The target is a DUF1905 domain-containing protein from Caulobacteraceae.

Target sequence: MRYDFEAEIWRSSGASGWFFATLPIEVAEGLRALHGPRAGFGSLRVRAHLAGVNWDTSVFPDARSGSFLLPLKAQVRERTGVTAGDRAAIRIDLAI

Starting minibinder sequence: MKKRSKEETLKLAEEISKRFDEALEKYKDDPKELAKAEYYSAALTVQVLNTKANGKLQVDLERIQAFLN

Predicted complex (target, then binder):
């Protein structure tokens, strides 16, 4: 199952300072419909695509938005040049 | 059981986050270990965000610490 969307990239406060994209709520609803509660921390394994870069990662449930957060690891940010405040076209494929 | 306070949990989570920063640098040339460290570091960050948003404790510190130990 594939989801294409746009999201703003933001950086969390705190020690690690992770960068995230918040999935639109309709995408999150689709993910929940296909996958019940599972895996550690409620995470779902996905393949992500952004600006020509693909990587395997997990999305994590976010209590604030009711959606999932996609973490953007340093290697992806370095290869793509994205940063906090950018809007990006993102694709998520479920790893089945 | 006497519950760990939200402040105590967030303080411990911040300390653990610093250990993950070290692990990410340590494993920068080991793709398998780097991926594990990235997963748990991101998970901890999201758990902290959820705890701050809810006012309820949602951090699974035992699972996260088991990876580091």
């Amino acid at each position: 199952m594939r989801y294409d969307f746009e999201a703003e990239i933001w950086r969390s406060s705190g020690a690690s300072g992770w960068f995230f994209a918040t999935l639109p709520i309709e995408v999150a609803e689709g993910l929940r419909a296909l996958h019940g509660p599972r895996a550690g921390f409620g995470s779902l394994r996905v393949r992500a695509h952004l600006a020509g870069v693909n990587w395997d990662t997990s999305v994590f449930p976010d209590a604030r938005s009711g959606s999932f957060l996609l973490p953007l690891k340093a290697q992806v940010r370095e290869r793509t040049g994205v940063t906090a405040g950018d809007r990006a076209a993102i694709r998520i494929d479920l790893a089945i | 059981m006497k519950k760990r306070s939200k402040e105590e949990t967030l303080k411990l989570a911040e300390e653990i986050s610093k250990r993950f920063d070290e692990a990410l640098e340590k494993y920068k040339d080991d793709p398998k270990e780097l991926a594990k460290a990235e997963y748990y570091s991101a998970a901890l960050t999201v758990q902290v965000l959820n705890t701050k948003a809810n006012g309820k404790l949602q951090v699974d510190l035992e699972r996260i610490q088991a990876f580091l130990n």

All structures and binding outcomes here are computational predictions, and none has been measured.

## Mutant 1

When E to V at position 14, A to Y at 42, V to M at 46 and A to D at 53 are modeled together in the binder, the complex is greatly destabilized, and the starting sequence remains the working design. No reliable pose emerges. Binder V46 normally fits against target F20, F60 and L69, where a longer methionine may be crowded, but its effect is not isolated.

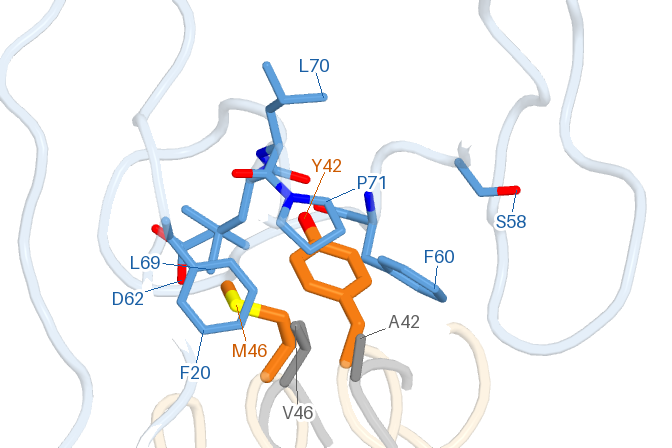
A to Y at 42 and V to M at 46 on the earlier pose, with old side chains gray, new ones orange and target residues, including F20, F60 and P71, blue. In every panel, a dashed line is a polar contact in that particular model; the text goes by what most predictions agree on, which may be fewer bonds.

## Mutant 2

Here A to Y at position 42 is examined alone. Predicted binding is essentially unaffected, and the edit is not kept. Tyrosine touches target W18, F60 and P71, as alanine does. Binder L24 gains contact with target W18, perhaps offsetting the loss of binder E38's packing and E14's hydrogen bond.

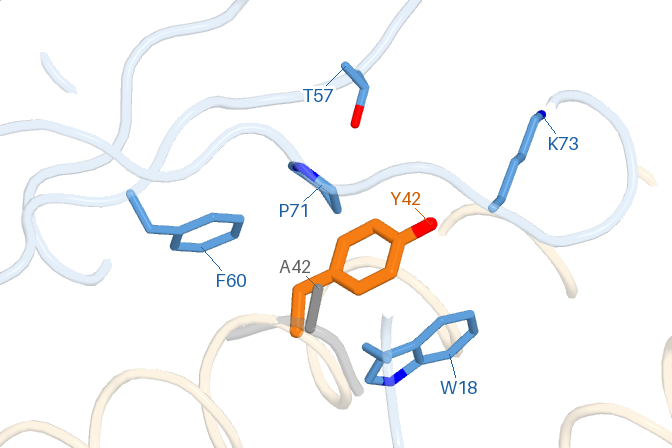
A to Y at 42, beside target W18, F60 and P71.

## Mutant 3

With E to I at position 38, V to M at 46 and N to V at 54, binding is expected to fall far below that of the working design. The binder cannot be placed reliably. Isoleucine removes a negative charge beside target K73, and methionine again replaces the compact binder V46, so either could be responsible.

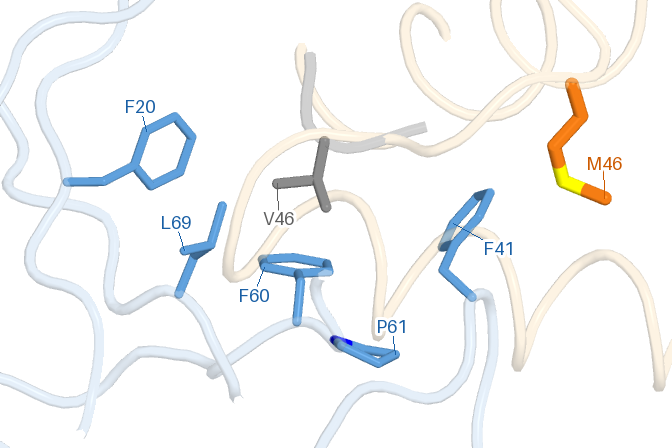
V to M at 46 on the earlier pose, near target F20, F60 and L69.

## Mutant 4

When Q to A at position 47 is modeled, the complex is about as stable as before, and the edit is set aside. Binder residues 47 and 63 lose contact with target F41 while binder V59 gains it, suggesting that the glutamine is dispensable.

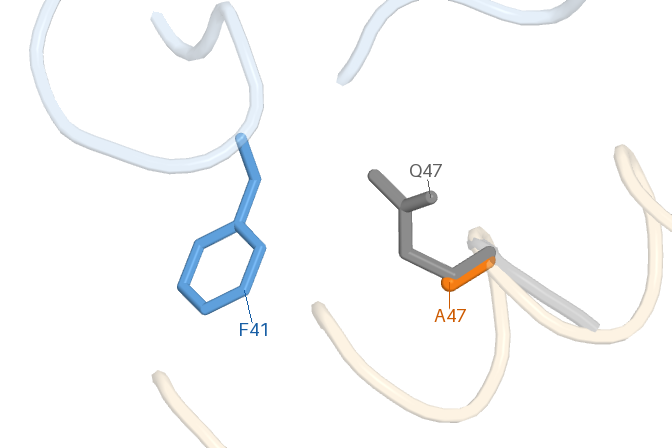
Q to A at 47, beside target F41.

## Mutant 5

Here S to A at position 17 is examined. It enhances predicted binding and enters the working design. Serine, in the binder's first helix, only grazes target loop residues A15 and S16. Alanine rests against A15, and its backbone hydrogen-bonds to S16. A small, nonpolar, helix-favoring residue plausibly lets this loop settle closer.

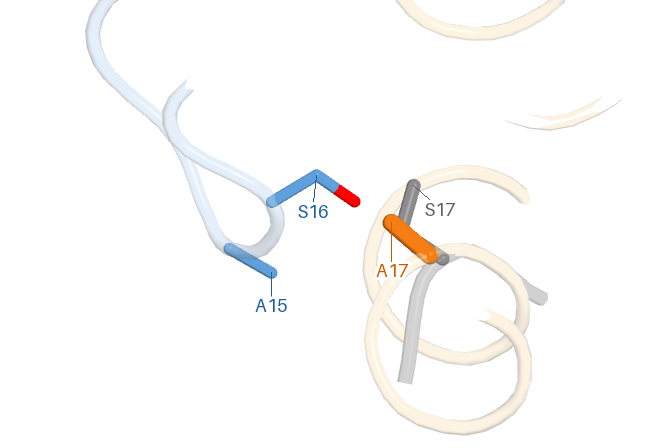
S to A at 17, beside target A15 and S16.

## Mutant 6

Once E to Q at position 14 and A to S at 43 are introduced, binding is expected to decrease, so neither is kept. Glutamine loses the glutamate's hydrogen bond to the backbone of target A15. Serine still touches target F41 and F60, but its hydroxyl may suit those nonpolar rings less well than alanine's methyl.

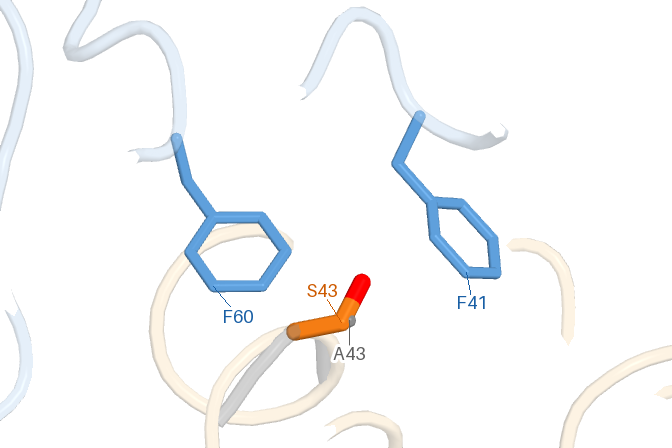
A to S at 43, beside target F41 and F60.

## Mutant 7

Modeling E to F at position 38, S to M at 41, N to Y at 50 and D to I at 60 strongly destabilizes the complex, leaving no trustworthy pose. In the working design, binder E38 forms a salt bridge with target K73, binder S41 hydrogen-bonds to target W18, and binder N50 bonds to the target backbone at P61 and A63. The bulkier replacements probably cannot reproduce these interactions.

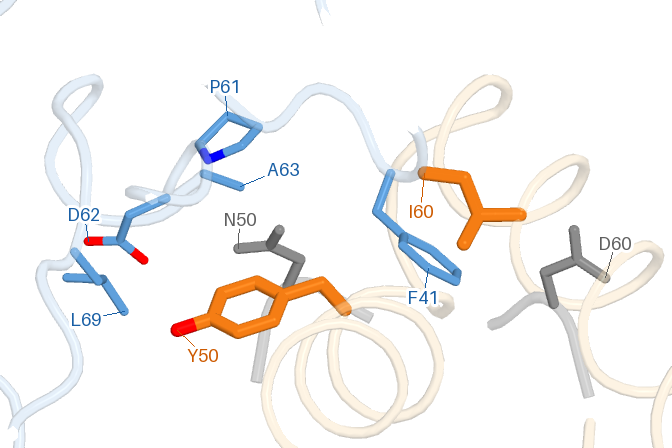
N to Y at 50 and D to I at 60 on the earlier pose, near target F41, P61 and A63.

## Mutant 8

Here Y to F at position 39 and I to F at 64 are examined. Predicted binding is greatly diminished, and the mutant is dropped. The first edit removes the hydroxyl that bonds to target S43 and the G40 backbone, while the second enlarges a side chain against target F41. Without a dependable pose, the contacts cannot explain the loss.

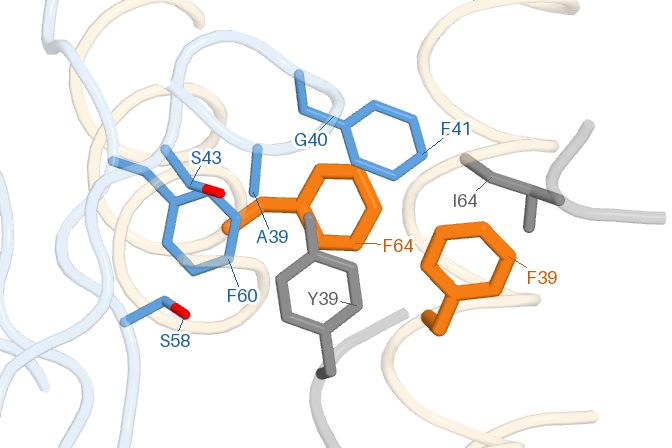
Y to F at 39 and I to F at 64 on the earlier pose, near target G40, F41 and S43.

## Mutant 9

With E to R at position 38, Y to L at 40, A to L at 53 and R to S at 63, binding is expected to drop sharply relative to the working design. The leucines preserve contacts with target F41 and R64, respectively, but serine no longer reaches F41. Arginine replaces the salt bridge to target K73 with a like charge, making repulsion a likely contributor.

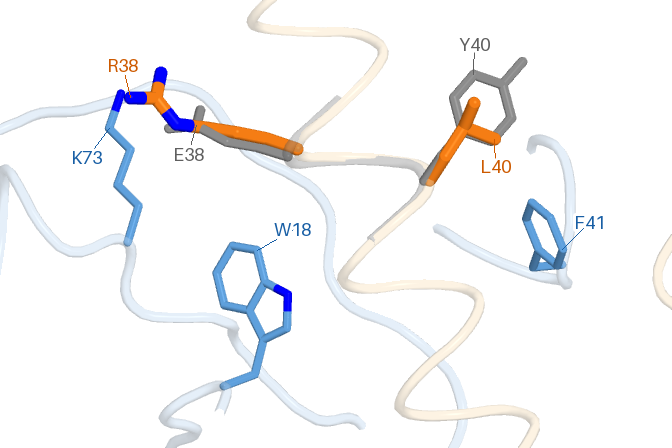
E to R at 38 and Y to L at 40, near target W18, F41 and K73.

## Mutant 10

When L to A at position 24, Y to F at 39 and T to F at 51 are modeled, stability hardly changes, and the working design stands. Binder positions 24 and 51 make no lasting target contact. Binder F39 loses the tyrosine's hydrogen bonds but still lies against target F41, S58 and F60, suggesting that the ring matters more than the hydroxyl.

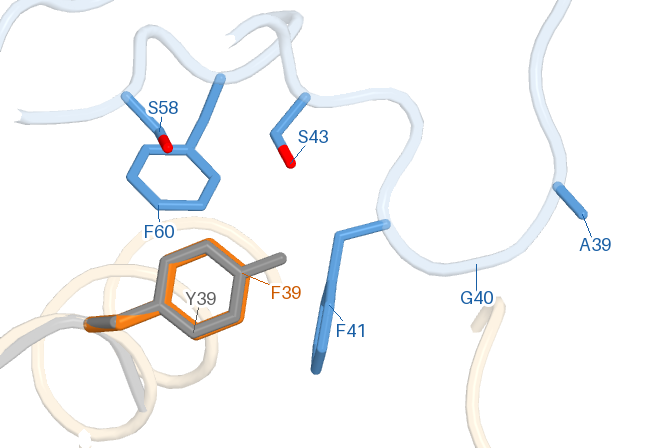
Y to F at 39, among target F41, S43, S58 and F60.

## Mutant 11

This mutant combines E to D at position 38, Y to E at 39, T to S at 45 and L to Y at 49. Predicted binding is much diminished, the pose is uncertain, and nothing is kept. Plausible costs include putting a charge in place of the ring beside target F41 and F60, and removing threonine's methyl near target W18 and F20.

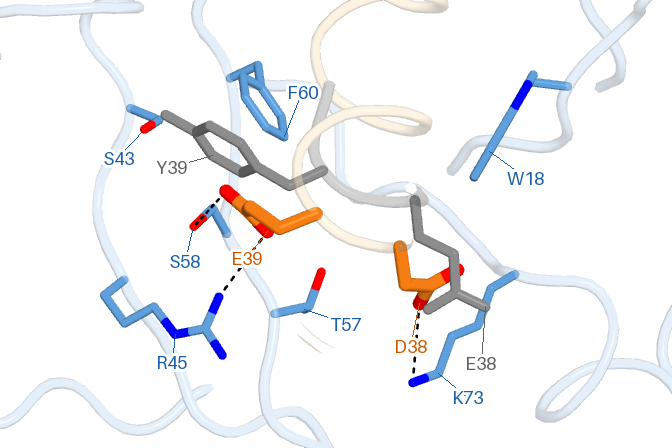
Y to E at 39 and E to D at 38, near target W18, F60 and K73.

## Mutant 12

Once K to E at position 36, Y to F at 39, L to R at 49 and G to P at 55 are introduced, binding is expected to increase, and all four join the working design. Leucine contacts target W10, whereas arginine also reaches target D62 and R64, forming a salt bridge with D62. That pairing may outweigh the like charge of R64, although no mutant isolates it. Binder F39 retains its ring contacts, and positions 36 and 55 stay off the interface.

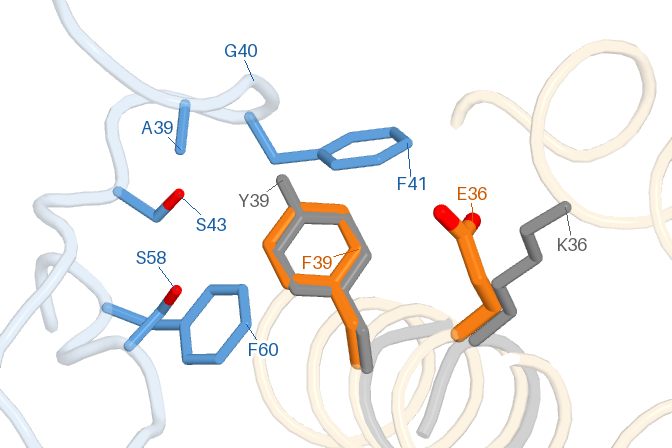
Y to F at 39 and K to E at 36, with target F41, S58 and F60.

## Mutant 13

When F to I at position 39 and Q to S at 47 are modeled, the complex is severely destabilized, and both are discarded. Isoleucine loses target F41 and only brushes S58 and F60, although binder E36 gains a salt bridge to target R45. Serine scarcely reaches target F41, but alanine is tolerated at 47, so the missing ring is the likelier cause.

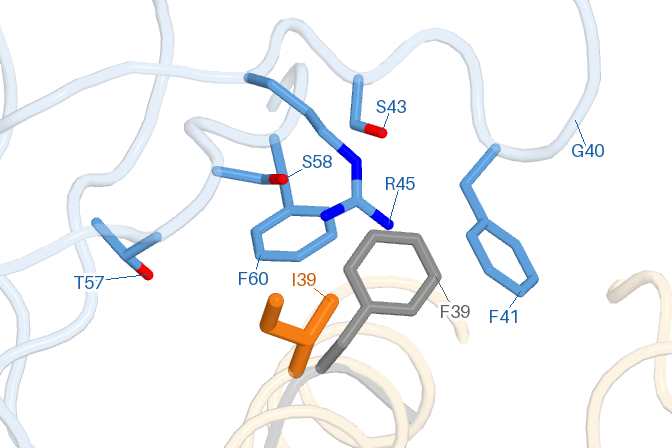
F to I at 39, near target F41, R45, S58 and F60.

## Mutant 14

Here T to F at position 51 and I to F at 64 are examined. They enhance predicted binding and are carried forward. Binder F64, in the third helix, keeps the contact with target F41 and may offer it a broader, aromatic surface. Binder F51 makes no persistent target contact, while binder F39 gains one with target A39. The contrast with mutant 8, which also carries F39 and F64, suggests that the surrounding sequence matters.

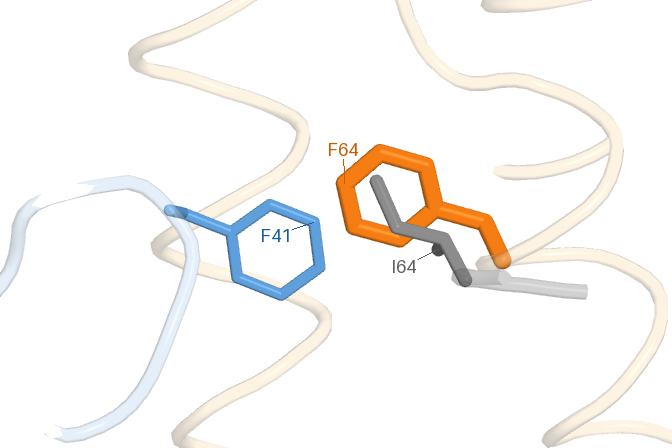
I to F at 64, beside target F41.

## Mutant 15

With F to T at position 39, S to V at 41, K to Y at 52 and A to Q at 53, binding is expected to be far weaker than in the working design. Of the ring's partners, threonine retains only target F60, and valine cannot make serine's hydrogen bond to target W18. Binder T45 and V46 also lose some packing, suggesting a looser fit along the second helix.

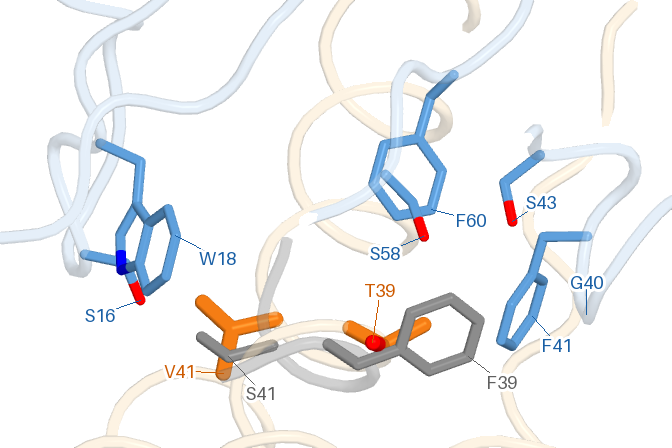
F to T at 39 and S to V at 41, near target W18, F41 and F60.

## Mutant 16

When K to R at position 6, A to V at 37 and Q to G at 47 are modeled, the complex is stabilized, and this becomes the working design. Positions 6 and 37 have no consistent target contact before or after, and glycine gives up the contact with target F41. The contacts do not explain the gain.

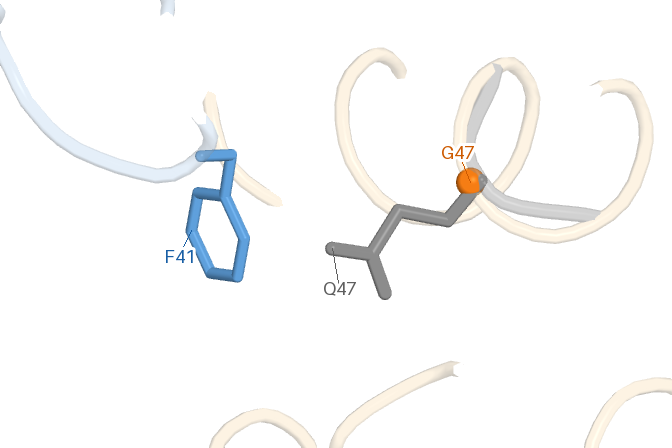
Q to G at 47, beside target F41.

## Mutant 17

Here E to F at position 38, Y to L at 40 and R to M at 49 are examined. Predicted binding is greatly diminished, and none is kept. No reliable pose is found, but the edits remove the charges facing target K73 and D62, which may both help to anchor the second helix.

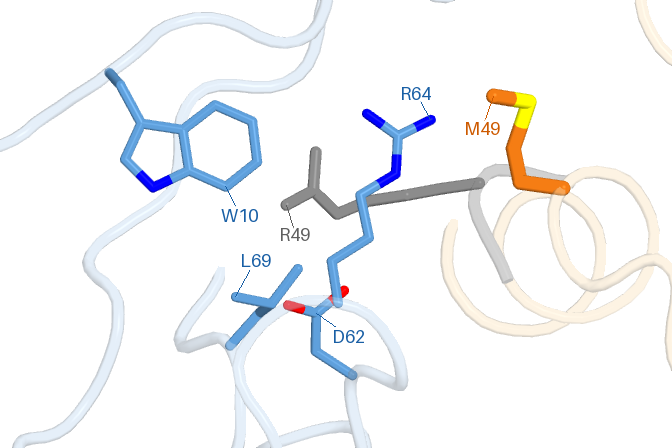
R to M at 49 on the earlier pose, near target W10, D62 and R64.

## Mutant 18

Once S to N at position 41, A to K at 43, R to E at 49 and L to S at 57 are introduced, binding is expected to fall steeply, and the working design stands. Asparagine preserves the hydrogen bond to target W18. Glutamate trades target W10 and D62 for bonds to target S13 and R64. Binder residues 39, 40 and 43 all lose target F41, perhaps because the long, charged lysine disrupts this nonpolar cluster.

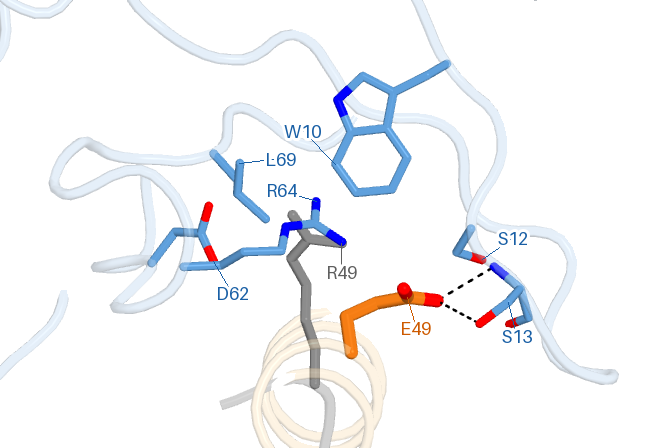
R to E at 49, near target W10, S13, D62 and R64.

## The resulting design

Mutant 16 is the best design overall, with a confidently modeled interface and far better predicted binding than the start. It accumulates the edits of mutants 5, 12, 14 and 16.

Final sequence: MKKRSREETLKLAEEIAKRFDEALEKYKDDPKELAEVEFYSAALTVGVRNFKANPKLQVDLERFQAFLN

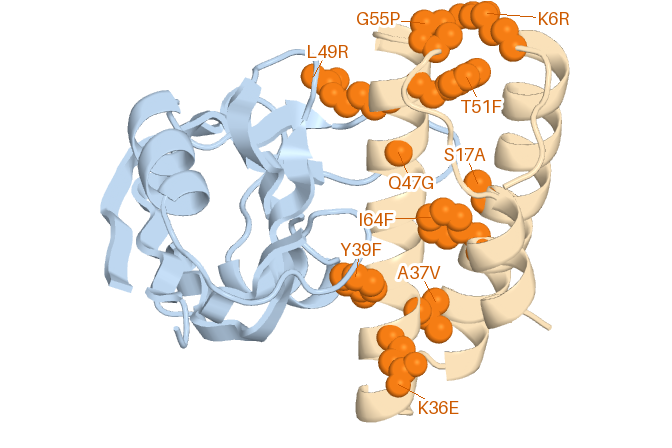
The final complex, with the target pale blue, the binder pale orange and side chains that differ from the start as orange spheres.

The predictions favor a binder whose second helix covers the target's aromatic surface. An aromatic ring at binder position 39 suits target F41, S58 and F60, and needs no hydroxyl. Compact binder residues A42, A43, T45 and V46 cover target W18, F20 and F60, although position 42 also accepts tyrosine. Binder Y40 and F64 flank target F41, while position 47 needs no side chain. In the first helix, alanine is preferred to serine at 17, the only gain traced to a single edit.

Around this core, the favored polar pairings are binder D21 with target S16, binder S41 with target W18, and binder N50 with the target backbone, together with glutamate at 38 near target K73 and arginine at 49 near target D62. The predictions argue against losing the ring at 39, replacing those two charged residues, placing polar side chains at 43 or lengthening the valine at 46, though each of these cautions rests on mutants with several edits.